# Fitting an antibody to the surface of CutA

This site on CutA, the divalent-cation tolerance protein from Thiofilum, poses a problem of mixed chemistry. Acidic side chains, aromatic rings, hydrophobic helix faces and polar loop backbone all lie within one footprint, and an antibody Fv has to cover them without leaving buried polar groups unpaired. Every structure and outcome here is computed, with the modelled interface deciding each comparison in place of an experiment.

Target sequence: MTANHLILLTSWPDLTAAQQAAKLFVEQHLAACVKLIPQAQSFYIWDNQLEESTETILIIKTTQQQYQALQETLIRIHPYQVPELIGYPASHGLPAYLAWIEQSTQ

Starting Fv: VH: EVQLQQSGPELVKPGASVKISCKASGYTFTSYNMNWVKQSPEKSLEWIGEMKPRNGFITYNQNFKAKATLTVDQSSSTAYMQLKSLTSEDSAVYYCARKPAGRGSRLYNVSDVWGTGTTVTVSS VL: DIQMTQSPASLSASVGATVTITCRTSENAGLSLAWYQQRQGKSPQLLVYAGDNLADGVPSRFSGSGSGTQYSLKINSLQSEDVARYYCQHKYLATITFGGGTQLEIK

Predicted structure:
Amino acid sequence: MTANHLILLTSWPDLTAAQQAAKLFVEQHLAACVKLIPQAQSFYIWDNQLEESTETILIIKTTQQQYQALQETLIRIHPYQVPELIGYPASHGLPAYLAWIEQSTQ
Amino acid sequence: EVQLQQSGPELVKPGASVKISCKASGYTFTSYNMNWVKQSPEKSLEWIGEMKPRNGFITYNQNFKAKATLTVDQSSSTAYMQLKSLTSEDSAVYYCARKPAGRGSRLYNVSDVWGTGTTVTVSS
Amino acid sequence: DIQMTQSPASLSASVGATVTITCRTSENAGLSLAWYQQRQGKSPQLLVYAGDNLADGVPSRFSGSGSGTQYSLKINSLQSEDVARYYCQHKYLATITFGGGTQLEIK
């Protein structure tokens, strides 16, 4: 069986923008919880140059049911042309916590 | 040189529609998002919406959802805005303005290049 | 909805003076507050981004400052070419809101 619960990762350019996105995802029941980790140092190649930037990481707990709506909202509000959004199924979890994720995402 | 050249002025009757063009040159069209802004005769600025040419996503200001339709033609690097059911309140100067959208851009929240402007006059 | 209050609405000052325009937002703007200059008959041009960074080619007599919900654009040593209308801009999520504008004139 495919896991119903998802952990998503997305990176945002600053803490204020990340906070605005986190509040929206929770208020619209697209996510049960969003945890923010500021001051991440990112390294990558862009336009054939090694780039370095400071980003805020969002860790999002949601469900398969909400993934498409969350992705659509993220693409609309995210400042990047190709926003980071990577998901992992939750292979294990405390049953009450998993039920809470389902209840919070409707 | 980066330029956003808009179509010329429009004089139209109430109830009609108009389609404004914004031709981009001097940059990779899909690397920037295209915004549209209304400037009233009283000089207030209102954001109309944003078109993301790379994936086709559009975000509208709620006040303009029934008024404006944003499209792009990637092959000609041209963005369009259609305004329908025109009234005298739609008489304004309309601008297109590009917004950087690349990861690593220091200008990700701002419009760094604005179009030449298109004056729309709705006669009674 | 985001509310933006820009003041003053108009302002007149002598060449060489220092002037300040303010912008108050209903939400924390963070790095999403910008300033634009529009000279008569021209399109707006970016002056300040991310609160306090000058766009390329902008004279150093311009400066932006502020945090949270209150921001300012300061012009030191006012010049005659600074006659223009000035707007702040706030981006909140996907939504862009402009201040009401400030018309600057020389006495």

Binder residues carry H: for the heavy chain or L: for the light chain, and target residues have no prefix. Numbering runs sequentially along each chain and follows no antibody scheme. Each candidate is made from the baseline, the best design up to that point.

## The CDR3 loops and their neighbours

The first candidate is H:Y108→R + L:Y92→H + L:L93→Y. H:Y108 rests against P13 and P79 and hydrogen-bonds to D14. L:Y92 meets Q20, while L:L93 contacts Q20, L24 and I77. The predicted effect is strongly negative. The complex has no reliable placement, so contacts cannot explain the loss.

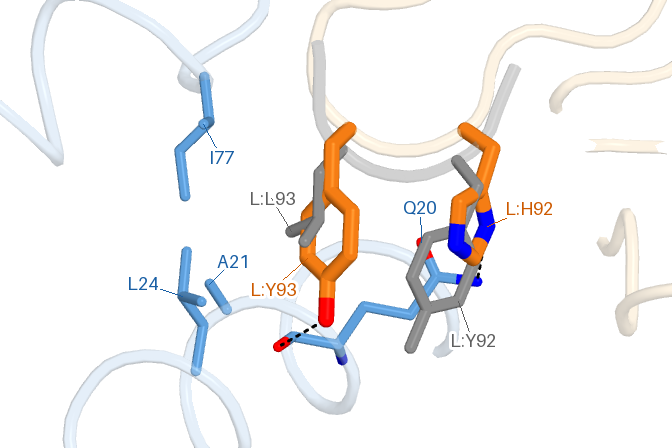
L:L93→Y + L:Y92→H near Q20, L24 and I77, with old side chains gray, new ones orange and target residues blue. These views use one predicted model apiece and draw its polar contacts as dashes; some don't hold up in repeat predictions, and the text doesn't count them.

H:F57→Y + H:R103→Y alters a ring touching I75 and an arginine that lies against Y44 and Y80 while forming a salt bridge with E55. Predicted binding is weaker. H:Y57 keeps I75, and H:Y103 extends to W46 and V82, but the salt bridge is gone. The added packing probably fails to repay the lost charge pair.

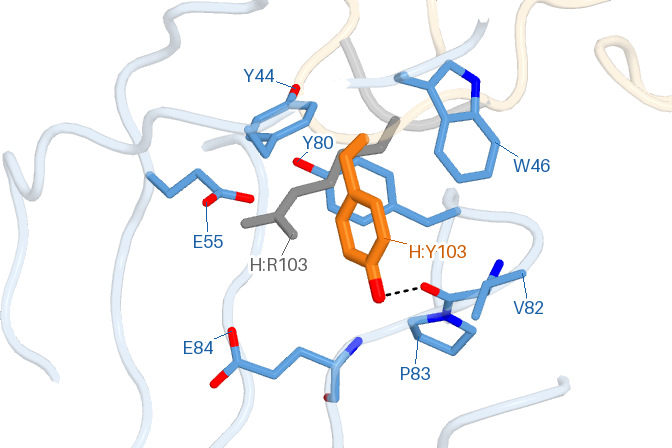
H:R103→Y among Y44, W46, E55, Y80 and V82.

In H:G102→W + H:Y108→M + L:K91→N, the original glycine grazes W46, the tyrosine contacts P13, D14 and P79, and the lysine just reaches Q20. The prediction is essentially unchanged, and the baseline stays. H:W102 settles against W46, H:M108 covers both prolines and Y80 without the D14 bond, and L:N91 has no lasting contact. Gains and losses may cancel.

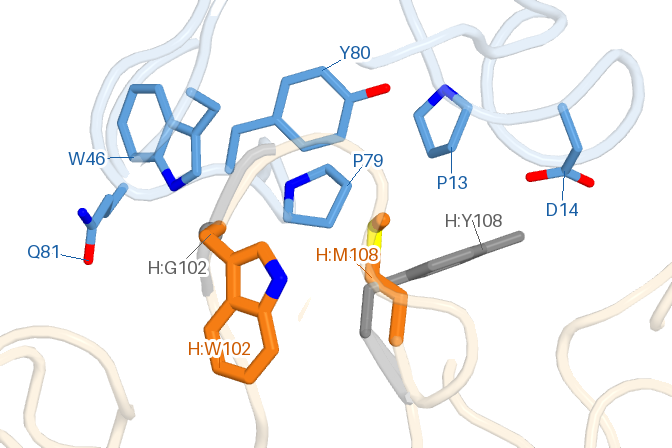
H:Y108→M + H:G102→W with P13, D14, W46, P79 and Y80.

H:G102→L + H:R103→F replaces the glycine near W46 and the arginine paired with E55. It comes out behind in the prediction. H:L102 reaches W46 and H:F103 retains Y44 and Y80, but a phenyl ring cannot pair with a carboxylate, which is the likely cost.

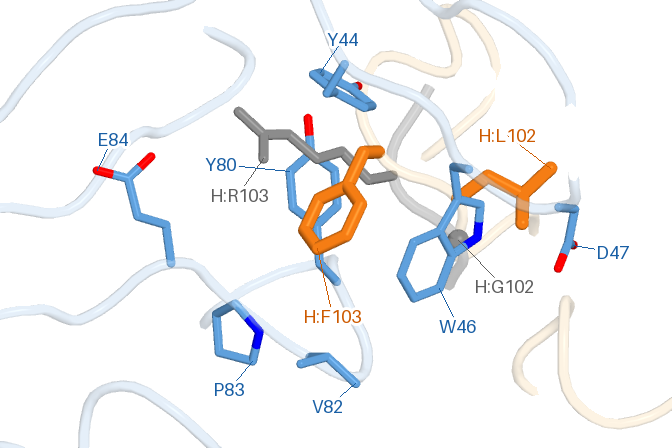
H:R103→F + H:G102→L beside Y44, W46 and Y80.

Next, H:F57→K + H:G104→Y changes the ring on I75 and a glycine at the edge of Y44. Predicted binding is much weaker, and the pose is too uncertain to read. Charge beside I75 or bulk in a flexible stretch of loop could be responsible, though both are guesses.

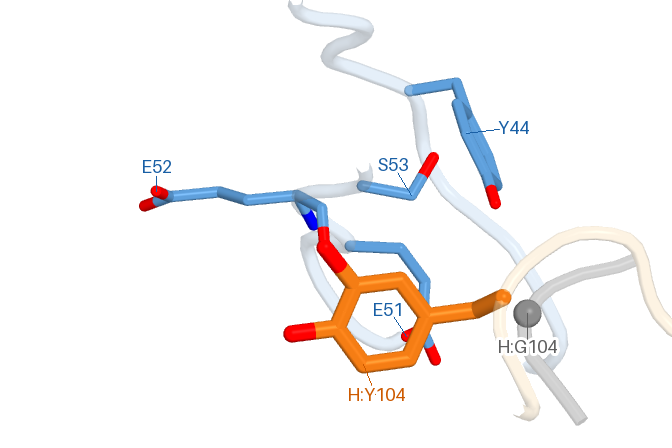
H:G104→Y near Y44, E51, E52 and S53.

H:T59→Y + H:P100→K + H:R103→I involves a threonine on R76, a proline with no regular target contact, and the partner of E55. The predicted effect is negative. H:Y59 still meets R76, H:K100 stays unengaged, and H:I103 contacts Y44, W46 and Y80. The missing salt bridge is again a plausible cause, although removing proline may also loosen the loop.

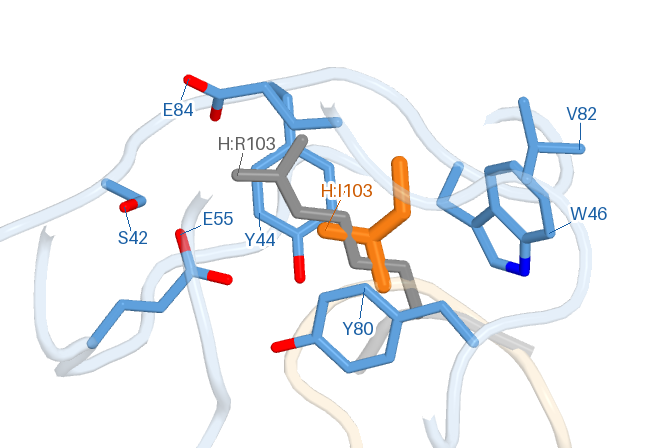
H:R103→I with Y44, W46, E55 and Y80.

With H:G102→V + L:Y92→T + L:L93→W, the mutations fall on the glycine by W46 and the light-chain pair covering Q20, L24 and I77. This candidate comes out far behind in the prediction. No dependable pose emerges. Tryptophan may be too large for the leucine's place, but its effect is not isolated.

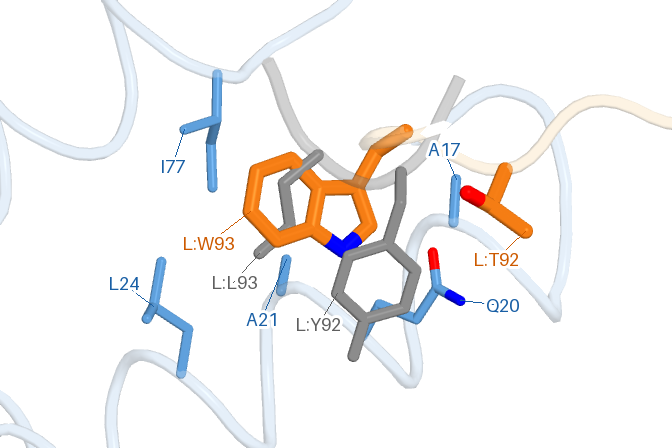
L:L93→W + L:Y92→T near Q20, A21, L24 and I77.

## CDR-H2 and the surfaces around Q81

H:R54→H + L:Y92→Q + L:L93→Y changes an arginine lying along Q81 and the same light-chain pair on Q20, L24 and I77. Predicted binding is weaker. H:H54 gains a hydrogen bond to the Q81 backbone and L:Q92 keeps Q20, while L:Y93 holds Q20 and L24 but loses I77. Leucine's shape may fit between these helices better than a flat ring does.

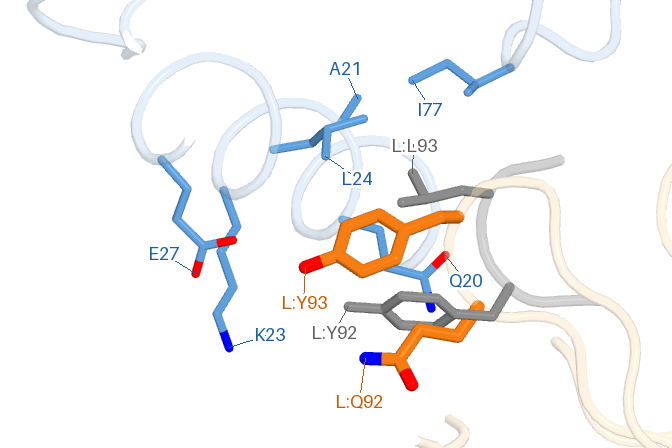
L:L93→Y + L:Y92→Q beside Q20, L24 and I77.

In H:K52→R + H:R54→F + H:R106→K, the starting lysine bonds to the I75 backbone, H:R54 touches Q81, and H:R106 has no persistent partner. The predicted effect is positive, and all three mutations enter the baseline. H:R52 bonds to the backbone of I75, R76 and H78, H:F54 lies against Q81, and H:K106 remains free. Elsewhere, H:G104 gains a backbone bond to Y44 and L:N28 meets T16, while H:Y108 loses its D14 bond. Arginine's broad guanidinium group can span carbonyls that lysine's single amine cannot, a likely contribution that this candidate does not isolate.

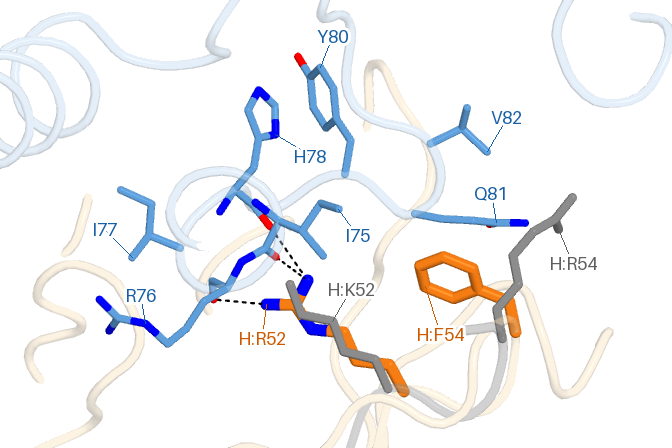
H:K52→R + H:R54→F along I75, R76, H78 and Q81.

H:F54→R + H:G102→L + H:R103→L reverts the ring on Q81, enlarges the glycine skimming W46, Y80 and Q81, and replaces an arginine now paired with both E55 and E84. It comes out behind in the prediction. H:R54 adds a backbone bond to Q81, H:L102 meets W46, and H:L103 keeps Y44 and Y80. Both acids lose their partner, which probably outweighs the additions.

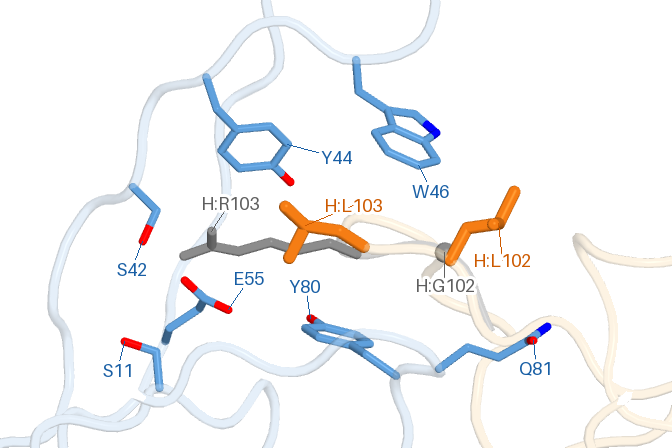
H:R103→L + H:G102→L among Y44, W46, E55 and Y80.

H:G102→L + H:R103→F + L:L93→Y takes the same glycine and acid-paired arginine, along with the leucine on Q20 and I77. The predicted effect is negative. H:L102 only brushes the target, H:F103 meets Y44, W46 and Y80, and L:Y93 contacts Q20, L24 and I77. The salt bridges disappear, as do the bonds from H:R52 to H78 and H:G104 to Y44. Aromatic contact seems a poor exchange for this polar network.

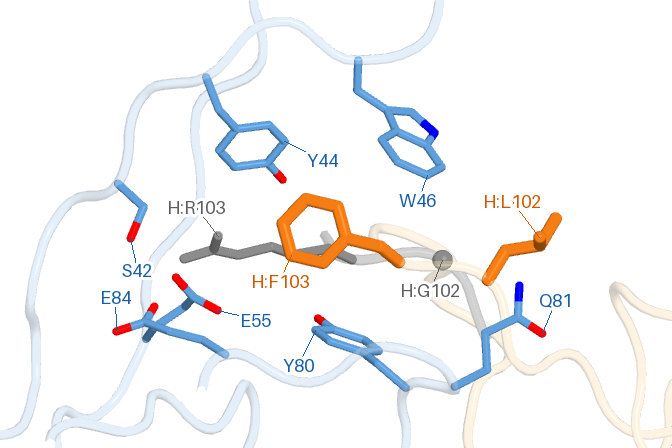
H:R103→F + H:G102→L near Y44, W46, E55, Y80 and E84.

## CDR-L1 and the stretch from P13 to Q20

Before H:T59→G + L:N28→L + L:Y92→H, the threonine grazes R76, the asparagine touches T16 and makes a backbone bond to Q20, and the tyrosine leans on Q20. Predicted binding is about the same, so nothing is carried forward. H:G59 and L:L28 make little or no contact, while L:H92 hydrogen-bonds to Q20. Further bonds to D14 and Q20 appear nearby and may offset the lost packing.

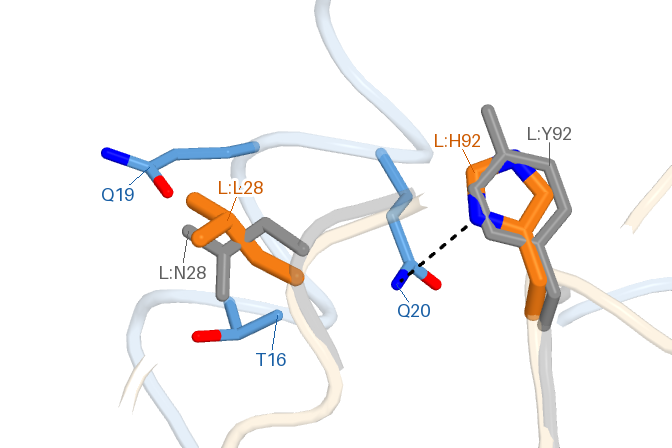
L:N28→L + L:Y92→H beside T16, Q19 and Q20.

H:Y108→K + L:G30→T + L:A94→H changes the ring over P13 and P79, a glycine close to T16, and an alanine against R76 and I77. The candidate falls behind in the prediction. H:K108 reaches the prolines and Y80, and L:T30 makes a backbone bond to T16, but L:H94 keeps only faint contact and L:N28 lets go of T16 and Q20. Histidine may be too bulky here, or lysine a poor cover for prolines.

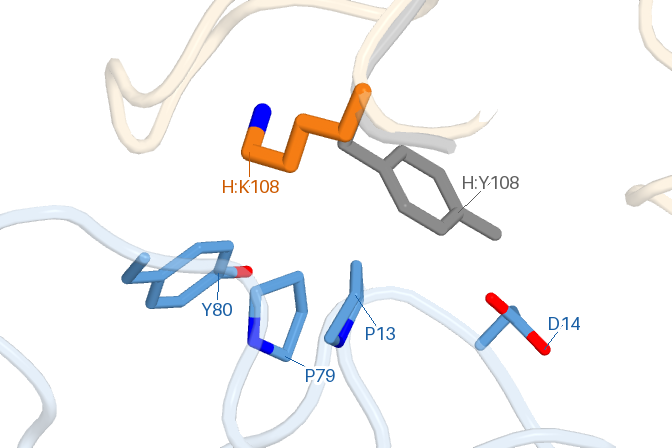
H:Y108→K with P13, D14, P79 and Y80.

H:N33→D + H:G102→F + L:L31→K replaces an asparagine with no stable contact, the glycine skimming W46, Y80 and Q81, and a leucine against D14. Predicted binding is stronger, making this the baseline. H:F102 rests on W46, L:K31 lies against D14, and H:D33 stays unengaged. H:R52 trades its R76 bond for bonds to the P79 and Y80 backbone, and H:G104 loses its bond to Y44. Contact between rings and a positive charge near an acid could both help, although L:K31 shows no salt bridge and the credit cannot be divided.

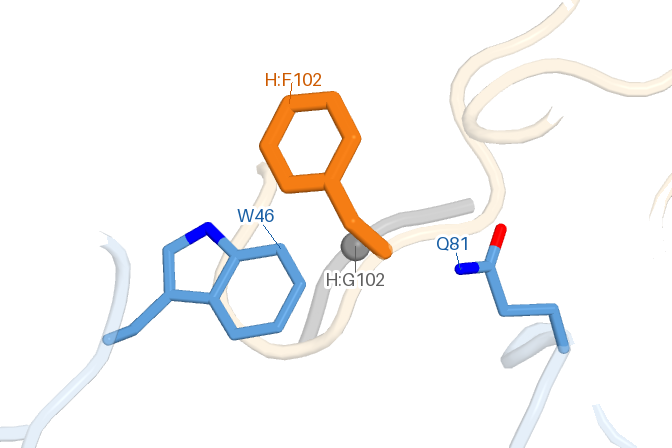
H:G102→F next to W46 and Q81.

## CDR-H3 and the segment from I75 to Q81

In H:A101→Q + H:R103→K + L:L93→D, the alanine shares a backbone hydrogen bond with Q81, the arginine pairs with E55 and E84, and the leucine sits on Q20, A21 and I77. The predicted effect is strongly negative, with no trustworthy pose to inspect. Keeping a positive charge at H:103 does not rescue this combination. Aspartate on a largely hydrophobic patch is one suspect, so lysine cannot be judged alone.

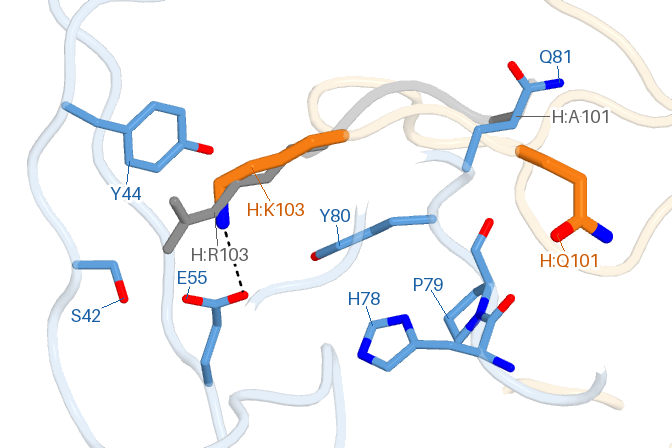
H:R103→K + H:A101→Q near Y44, E55, Y80 and Q81.

H:R103→E + H:Y108→L + L:L93→I changes the partner of the two acids, the ring over the prolines, and the leucine on Q20, A21 and I77. Predicted binding is far weaker. H:E103 still touches Y44 and Y80 but brings negative charge close to E55, making repulsion likely. H:L108 keeps the prolines, while L:I93 retains only I77 and H:F102 leaves W46, losses that may add to the penalty.

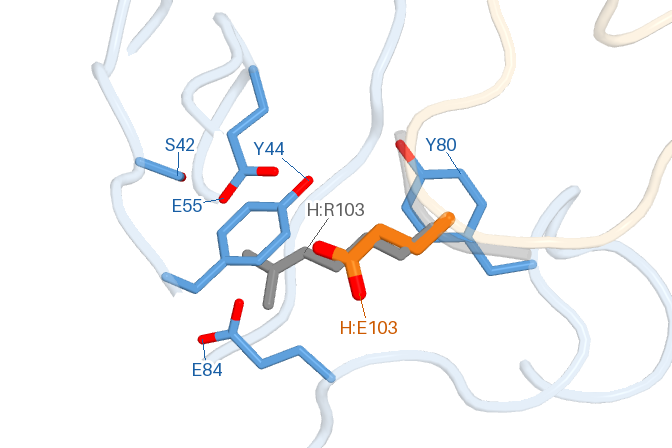
H:R103→E among Y44, E55, Y80 and E84.

H:F57→V + H:K99→R acts on the ring against I75 and R76 and a lysine that only just reaches P79. It comes out ahead in the prediction, and both mutations are kept. H:V57 makes only glancing contact and H:A101 loses its packing against Q81, but H:R99 hydrogen-bonds to the P79 backbone. Arginine's longer reach plausibly outweighs the lost packing, though valine may contribute too.

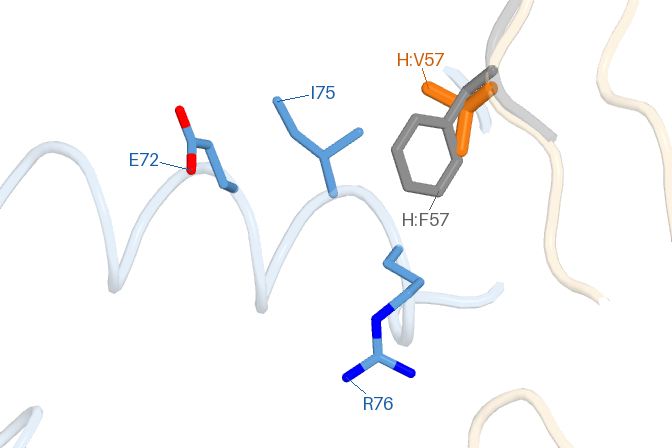
H:F57→V beside E72, I75 and R76.

## The whole interface

This last baseline is the best design overall, with a confidently modelled interface and much stronger predicted binding than the start. It carries H:N33→D + H:K52→R + H:R54→F + H:F57→V + H:K99→R + H:G102→F + H:R106→K + L:L31→K.

Final Fv: VH: EVQLQQSGPELVKPGASVKISCKASGYTFTSYDMNWVKQSPEKSLEWIGEMRPFNGVITYNQNFKAKATLTVDQSSSTAYMQLKSLTSEDSAVYYCARRPAFRGSKLYNVSDVWGTGTTVTVSS VL: DIQMTQSPASLSASVGATVTITCRTSENAGKSLAWYQQRQGKSPQLLVYAGDNLADGVPSRFSGSGSGTQYSLKINSLQSEDVARYYCQHKYLATITFGGGTQLEIK

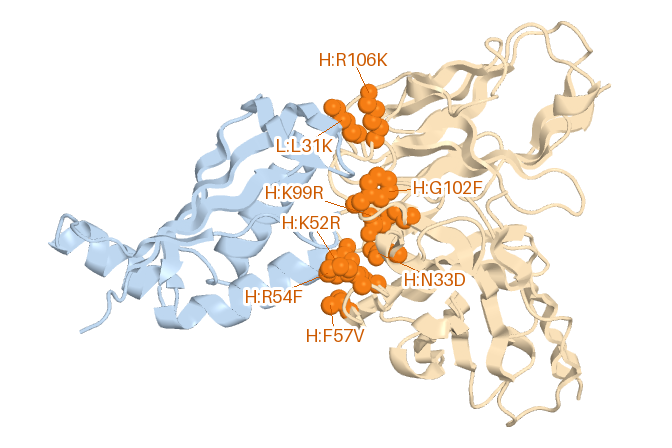
The whole final complex, with the target pale blue, the binder pale orange and the side chains that differ from the start as orange spheres.

The predictions favor arginine where CutA offers acids or backbone carbonyls. H:R103 lies against Y44 and Y80 and pairs with E55, H:R52 bonds to the backbone of I75, H78, P79 and Y80, and H:R99 bonds to that of P79. Around these, they favor phenylalanine at H:54 against Q81 and V82 and at H:102 against W46, with H:A101 keeping its backbone bond to Q81. An uncharged side chain such as H:Y108 suits P13 and P79.

On the light chain, the favored arrangement has leucine at L:93 against Q20, A21 and I77, a small residue at L:94, and lysine at L:31 near D14. L:28 and L:92 appear more tolerant of change.

The predictions argue against a neutral or acidic residue at H:103, positive charge at H:108, and replacing L:L93. Every candidate with such a change falls behind, though always in company with other mutations. Above all, they disfavor gaining hydrophobic contact at the price of the salt bridge to E55.